# Tuning a nanobody against ribosomal protein bS6c

The starting design is a nanobody that lays its CDRs across the strands of small ribosomal subunit protein bS6c, from Florideophyceae, while its framework meets the target's C-terminal tail. All structures and outcomes here are computed, not measured.

Target: MFLNTYEIVYILRPNTTEKVNLEIVSEYKNLIKKNGGYDICVQHRGRRHLSYNIKQYYDAIYVQMTFKGNGQMIGMIEKSMKFNEYIIRYLTTRQDKVIEPTITV

Starting nanobody: EVQLVESGGGLVQAGGSLRLSCAASGSIFDPLIMGWYRQAPGKQRVVVASIRLFGETVYSNSVKGRFTISRDNAKNTVYLQMNSLKPEDTAVYYCWLLEMDGERYWGQGTQVTVSS

The two are predicted to dock like this:
Amino acid sequence: MFLNTYEIVYILRPNTTEKVNLEIVSEYKNLIKKNGGYDICVQHRGRRHLSYNIKQYYDAIYVQMTFKGNGQMIGMIEKSMKFNEYIIRYLTTRQDKVIEPTITV
Amino acid sequence: EVQLVESGGGLVQAGGSLRLSCAASGSIFDPLIMGWYRQAPGKQRVVVASIRLFGETVYSNSVKGRFTISRDNAKNTVYLQMNSLKPEDTAVYYCWLLEMDGERYWGQGTQVTVSS
């Protein structure tokens, strides 16, 4: 199985407790491990001001997670995050590759 | 609506330096990646450099060691310090960003011309 380095940045509601936030992070670390991912590094980037508000939130809690995995793992993680009520936004990118802007066809 | 405005382009002699700036404005949440590509007349676009929200950078081989990318997250602005410029660096330089919602945006471009 071919593994790549991914970065997932996900953004948590600012009004959740630290305990809940840590449980959410642990959930996604375990999902990666369970599916054969490794080299998991989590950085708690803390509360950051948002450039504009979403649903009355002017700040949010940022988590950066990097790991070795594959596209199937990314699909499972993003599906779970989509339905997680505490996650406002998430985005996954390949960290080990230059990302080109898409030119409109 | 998101707008990207480049500045800092111009005419410079070979060996010289320029600093490009690009400010993002509008309904922008927090760009995960900001970067630059360039397009010379009659050529395909080429990636120059990118910088991630938390500081990691990637450079194309043709500019590595000569160009430095940086960003100011508070201003949603990305910079490209271009040193030791060569005539082959002549192109229109476009800034671009990847928003946290997965949408991509790019600017109108700024001309950089490096004379021999």
């Amino acid at each position: 199985m071919f593994l790549n380095t991914y970065e997932i940045v996900y953004i948590l509601r600012p009004n959740t407790t630290e305990k809940v936030n840590l449980e959410i992070v642990s959930e996604y670390k375990n999902l990666i491990k369970k599916n054969g991912g490794y080299d998991i590094c989590v950085q708690h980037r803390g509360r950051r001001h948002l450039s504009y508000n979403i649903k009355q939130y002017y700040d949010a809690i940022y988590v950066q997670m990097t790991f070795k995995g594959n596209g199937q793992m990314i699909g499972m993680i993003e599906k779970s995050m989509k339905f997680n009520e505490y996650i406002i936004r998430y985005l996954t990118t390949r960290q080990d590759k230059v990302i080109e802007p898409t030119i409109t066809v | 609506e998101v707008q990207l405005v480049e500045s800092g382009g111009g005419l410079v002699q070979a060996g010289g330096s320029l600093r490009l700036s690009c400010a993002a404005s509008g309904s922008i949440f927090d760009p995960l990646i900001m970067g630059w590509y360039r397009q010379a007349p009659g050529k395909q676009r080429v990636v120059v450099a990118s910088i991630r929200l938390f500081g990691e950078t990637v450079y194309s081989n043709s500019v590595k060691g000569r160009f430095t990318i940086s960003r100011d997250n508070a201003k949603n602005t990305v910079y490209l310090q271009m040193n030791s410029l060569k005539p082959e660096d002549t192109a229109v330089y476009y800034c671009w960003l990847l928003e946290m919602d997965g949408e991509r945006y790019w600017g109108q471009g700024t001309q950089v011309t490096v004379s021999s």

Numbering is sequential along each chain, not by an antibody scheme. Binder F29, L32, F54, L98 and M100 cover a hydrophobic patch around target V9, I11 and L91. Binder D30 and R52 form salt bridges with target R48 and E7, respectively, and binder W96 meets the tail.

Each trial modifies the template, meaning the best design so far.

## Trial 1: L53A+D101E

L53 rests on target Y62, and D101 grazes target R89. With these changes, the complex is predicted to be less stable.

E101 gains a salt bridge to target R89 and a hydrogen bond to Y52, but binder positions 53 and 54 both lose Y62. That lost packing probably outweighs the polar gains.

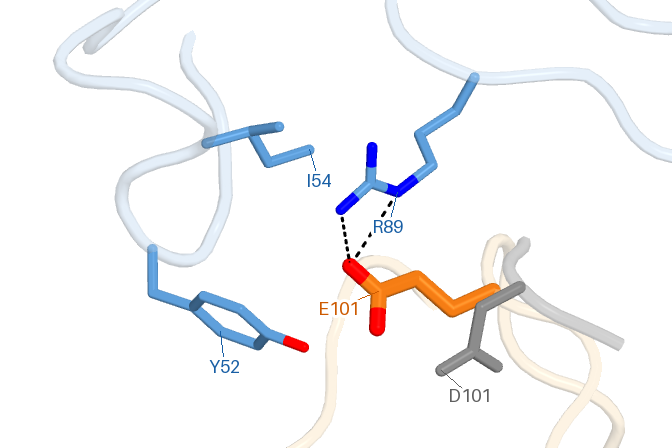
D101E near target Y52, I54 and R89, with the old side chain gray, the new one orange and target residues blue. The close-ups each come from a single predicted structure, whose polar contacts are dashed; the text counts only contacts that most of the models share.

## Trial 2: I28N+L32A+R52K

I28 brushes target S51 and Y52, and L32 covers V9, L91 and T93. R52 pairs with target E7 and hydrogen-bonds to T93 and the R94 backbone. Against the template, predicted binding is far weaker.

No reliable pose emerges. Alanine may leave a cavity, and lysine may not reproduce arginine's hydrogen bonds.

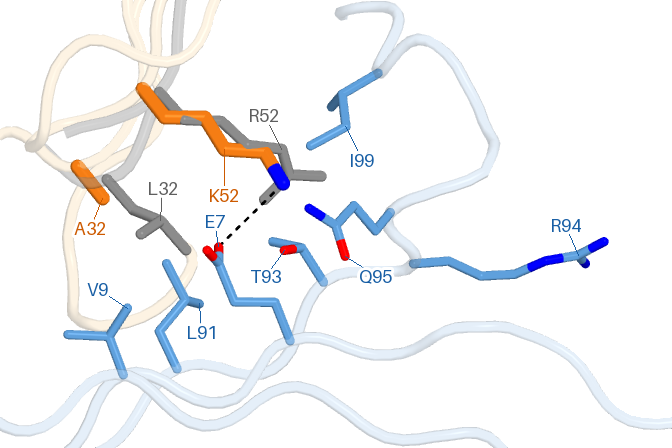
R52K and L32A near target E7, V9, L91 and T93.

## Trial 3: E56S+D101S

E56 hydrogen-bonds to target Q95, and D101 grazes R89. With both serines, engagement will likely be preserved, so the template stays.

S56 only skims target Q95 and S101 has no lasting contact, suggesting that neither acid contributes much overall.

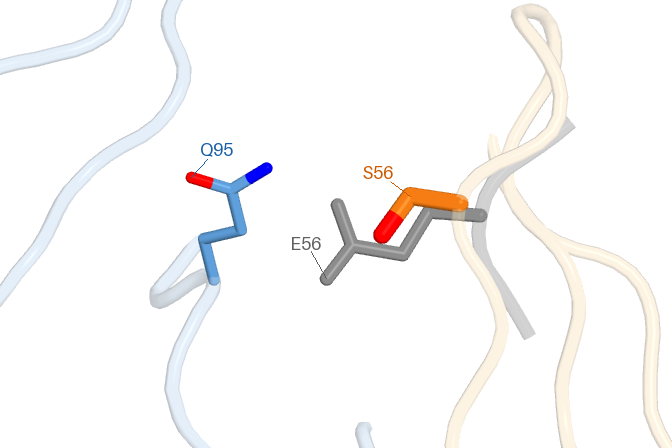
E56S beside target Q95.

## Trial 4: S27F+I28L

In CDR1, S27 brushes target Y52, and I28 brushes S51 and Y52. With this pair, the complex is expected to be more stable, and the variant becomes the template.

F27 rests on target S51. L28 nestles against target L50, Y52 and I54, while its backbone hydrogen-bonds to S51. Closer pairing of the two loops plausibly explains the gain, though neither change is isolated.

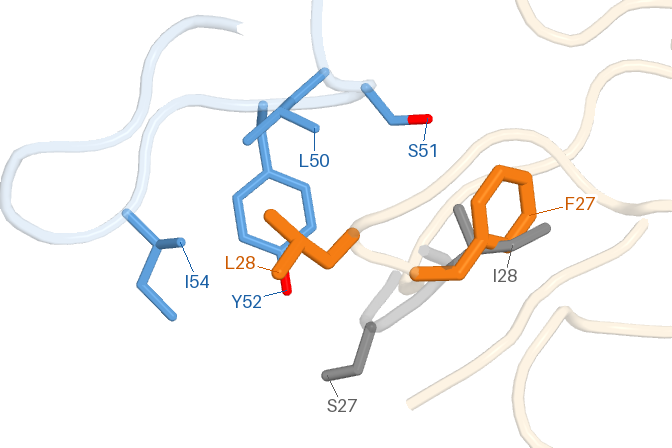
I28L and S27F near target L50, S51, Y52 and I54, with the old binder laid onto the new pose.

## Trial 5: L28I+E56S

L28 sits against target L50, Y52 and I54, and E56 hydrogen-bonds to Q95. Predicted binding is about equivalent to the template's, so neither change is kept.

I28 retains target I54 and the backbone pairing with S51. S56 loses target Q95, but binder R52 now leans on it, perhaps compensating.

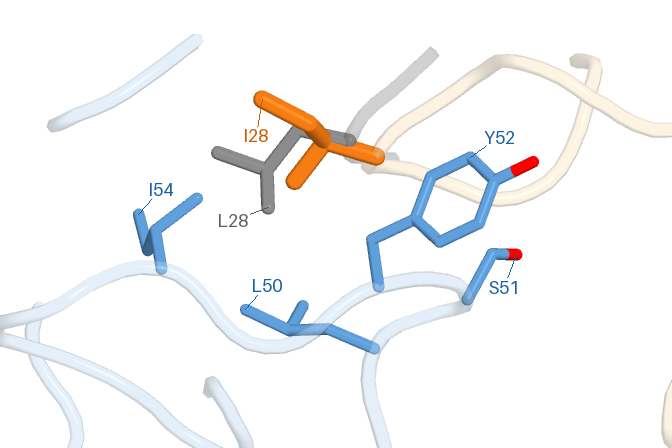
L28I beside target L50, S51, Y52 and I54.

## Trial 6: F29R+F54L

F29 contacts target I11, L50, I88 and R89, while F54 contacts target V9, R45, R48, Y62 and Q64. If the binder takes these changes, engagement will likely be severely impaired.

The pose is unresolved. Arginine probably fits poorly among hydrophobic residues and beside target R89, and leucine lacks the ring's broad face.

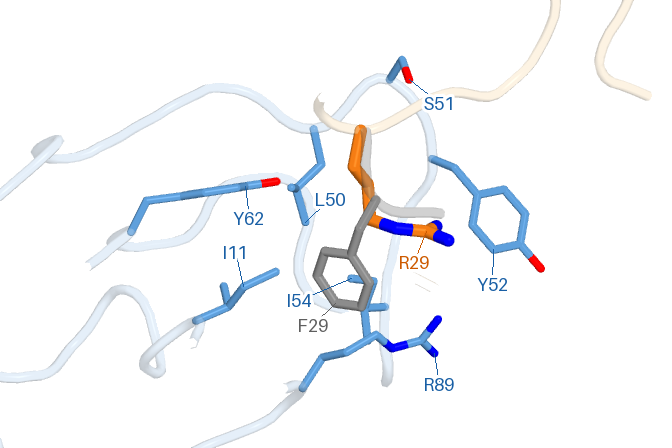
F29R near target I11, L50 and R89.

## Trial 7: D30Q+L32F

D30 pairs with target R48, and L32 covers V9, L91 and T93. Given these changes, the modelled complex is less stable.

Q30 merely brushes target S51 and Y62, while F32 keeps leucine's partners and adds E7. The missing salt bridge is a likely cause, though the ring could also crowd its site.

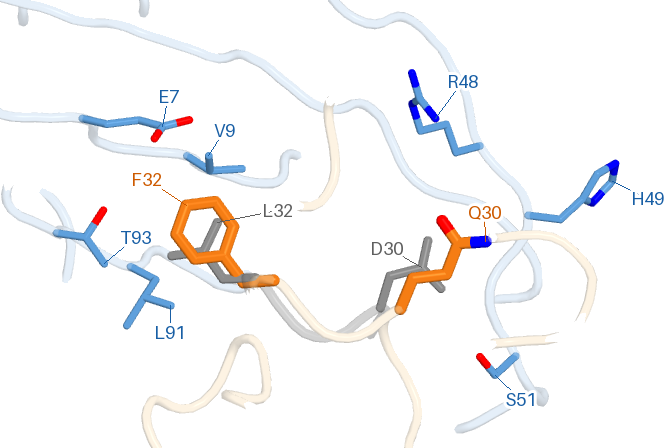
L32F and D30Q near target E7, V9, R48 and L91.

## Trial 8: E56Q+V58N+E103D

E56 hydrogen-bonds to target Q95, V58 lies on V98, and E103 has no regular partner. Relative to the template, predicted binding is stronger, and all three changes carry forward.

Q56 only grazes target Q95, N58 stays on V98, and D103 remains free, so the contacts do not explain the gain. Removing a negative charge near target E7 might contribute, although the E56S variants showed no net benefit.

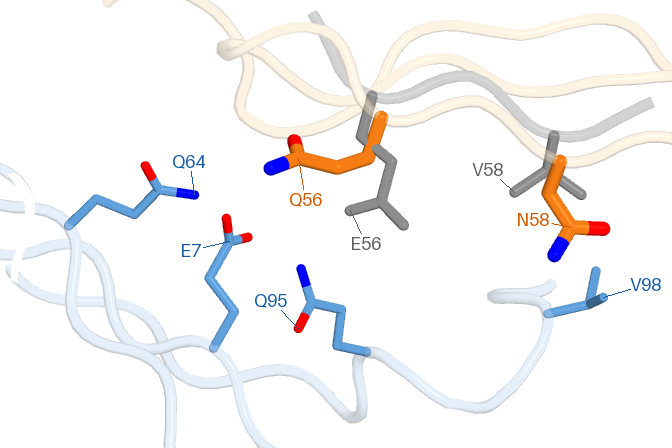
E56Q and V58N near target E7, Q64, Q95 and V98.

## Trial 9: L28H+L32F+W96M

L28 meets target L50, Y52 and I54, L32 covers the V9 patch, and W96 lies against I99 and P101. With these changes, engagement is expected to suffer greatly.

H28 loses target L50 and I54, F32 again adds E7, and M96 makes no stable contact. Hydrophobic packing lost at both loop and tail may account for the drop.

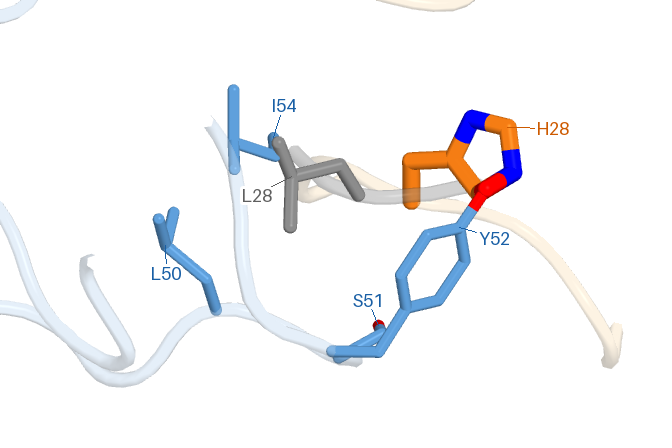
L28H beside target L50, S51, Y52 and I54.

## Trial 10: L28E+L53F

L28 holds the target loop around S51, and L53 rests on target Y62. Assuming both changes, the predicted complex is much less stable.

E28 forms a salt bridge with target R89 but gives up L50, Y52 and the S51 backbone bond. F53 shifts to target R48, and binder D30 and F54 lose Y62. Again, a new charge pair seems unable to repay lost packing.

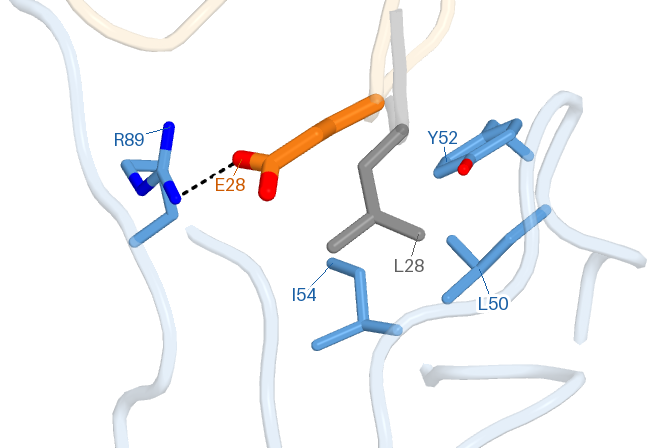
L28E near target L50, Y52, I54 and R89.

## Trial 11: F54Y+N58L

F54 sits among target V9, R45, Y62 and Q64, and N58 touches V98. Compared with the template, computed binding is weaker.

L58 keeps target V98, but Y54 loses V9 and Y62, and binder W96 and R104 lose P101 as other tail contacts form. The added hydroxyl may push the ring out of place.

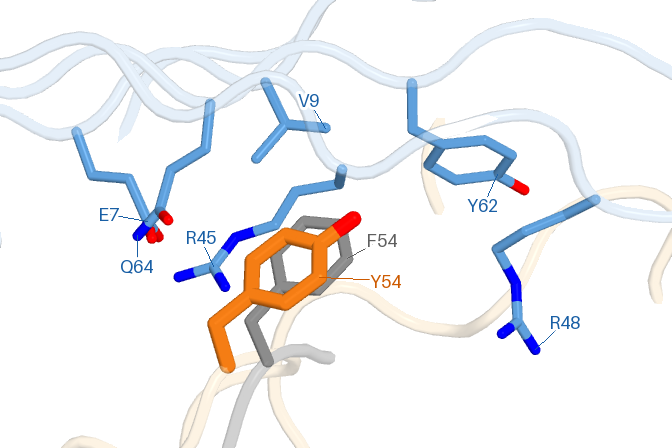
F54Y near target V9, R45, Y62 and Q64.

## Trial 12: D30N+L53N+F54E

All three original residues contact target Y62, with D30 also pairing with R48 and F54 reaching V9. If the binder adopts this set, engagement will likely be badly impaired.

No dependable pose is found. Losing a salt bridge while making two hydrophobic side chains polar is a plausible cause.

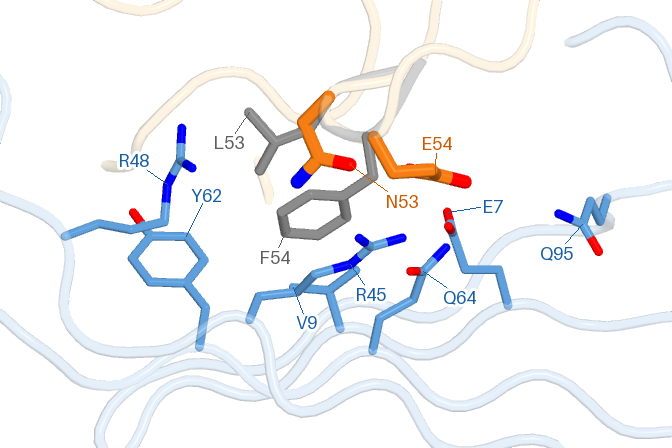
F54E and L53N near target V9, R45, R48 and Y62, with the variant laid onto the earlier design's pose.

## Trial 13: L28I+Q56S

L28 contacts target L50, Y52 and I54, while Q56 skims Q95. With this pair, the complex is predicted to be less stable.

I28 keeps only target L50 and the S51 backbone bond, and S56 has no lasting partner. The same replacements were neutral when the template had E56, hinting that glutamine contributes something serine cannot.

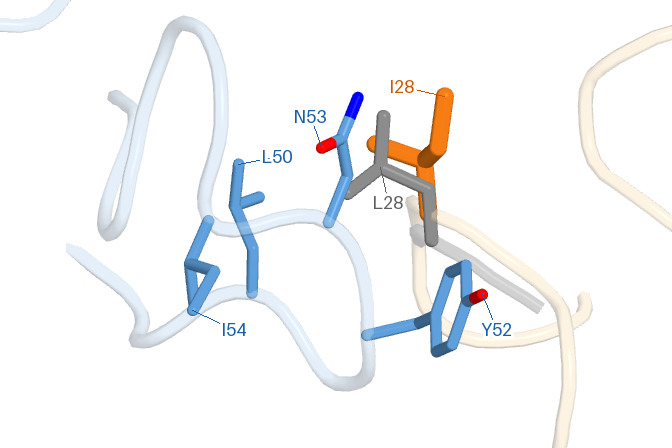
L28I near target L50, Y52, N53 and I54.

## Trial 14: F54W+M100E+G102F

F54 sits by target V9 and Y62. M100 spans target V9, I11, R89, Y90 and L91, and G102 grazes L91. Against the template, expected binding is far weaker.

The binder cannot be placed with confidence. Burying glutamate on the hydrophobic patch is probably costly, and either larger side chain could clash.

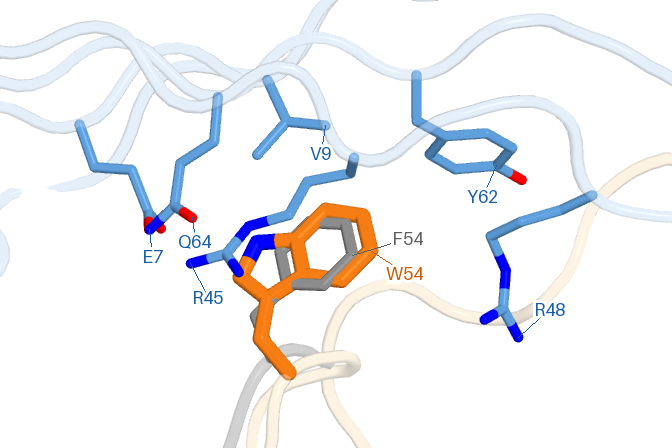
F54W near target V9, R45, Y62 and Q64.

## Trial 15: L28I+L32I+R104P

L28 holds the target's S51 loop, and L32 covers V9, L91 and T93. R104 hydrogen-bonds to the target E100 backbone and lies along P101, T102 and I103. With these changes, engagement will likely be impaired.

I28 loses target L50, I32 loses T93, and P104 keeps only P101. Proline lacks arginine's reach, which may loosen the tail.

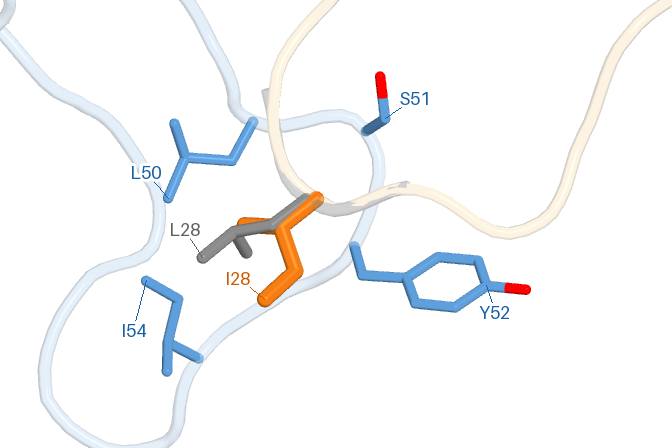
L28I beside target L50, S51, Y52 and I54.

## Trial 16: L53V+F54T

L53 and F54 share target Y62, and F54 also meets target V9, R45 and Q64. Given both changes, the modelled complex is far less stable.

There is no trustworthy pose, but these short, branched side chains probably cannot fill the site.

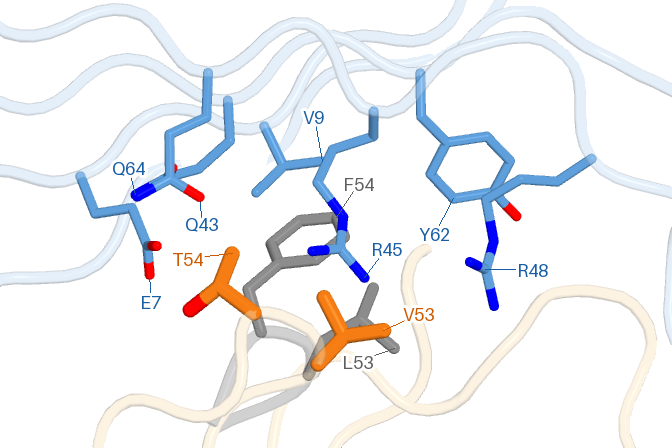
F54T and L53V near target V9, R45, Y62 and Q64.

## Trial 17: N58D+E99L

N58 lies on target V98, and E99 brushes L91. Predicted binding is stronger than the template's, and both changes are kept.

D58 and L99 have the same partners as before, so the contacts offer no explanation. The altered charge distribution may play a part.

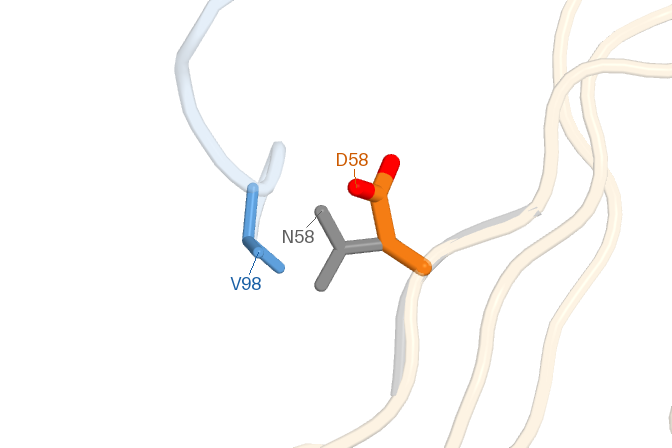
N58D beside target V98.

## Trial 18: L53V+W96H

L53 rests on target Y62, and W96 on I99 and P101. If the binder takes both changes, engagement will likely be greatly impaired.

V53 only grazes target R48, H96 has no steady partner, and binder I33 loses I99. New framework contacts along the tail apparently cannot replace that packing.

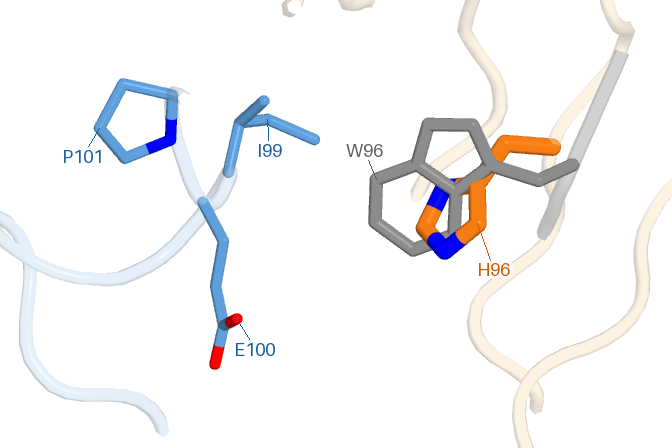
W96H near target I99, E100 and P101.

## The resulting design

The best design comes from trial 17 and carries S27F+I28L+E56Q+V58D+E99L+E103D. It is predicted to bind far better than the start, with moderate confidence in the modelled interface.

Final sequence: EVQLVESGGGLVQAGGSLRLSCAASGFLFDPLIMGWYRQAPGKQRVVVASIRLFGQTDYSNSVKGRFTISRDNAKNTVYLQMNSLKPEDTAVYYCWLLLMDGDRYWGQGTQVTVSS

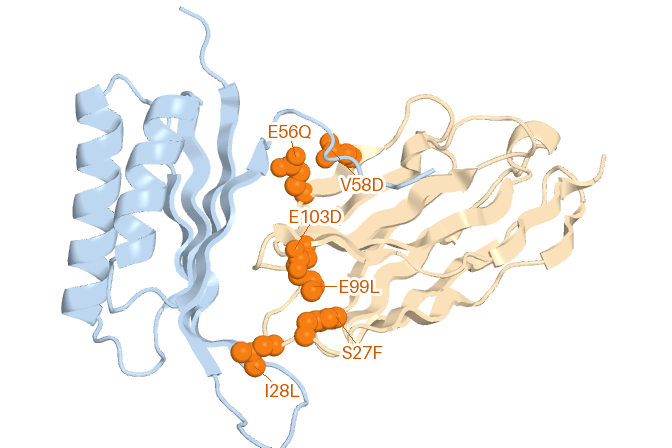
The whole final complex, with the target pale blue, the binder pale orange and side chains that differ from the start as orange spheres.

## What this target wants

The predictions favor hydrophobic cover over target V9, I11, Y62 and L91, supplied by binder F29, L32, L53, F54 and M100. Beside it, they favor an acid at binder position 30 for target R48 and arginine at 52 for target E7. On the flanks, binder L28 suits the S51 loop, while W96 and R104 hold the tail. Binder position 58 accepts varied side chains, and glutamine may be preferable at 56.

The predictions disfavor charges in the hydrophobic patch, replacements for L53 or F54, smaller residues at 96, and trading packing for a salt bridge to target R89. Every trial combined changes, so these single-position preferences remain inferences.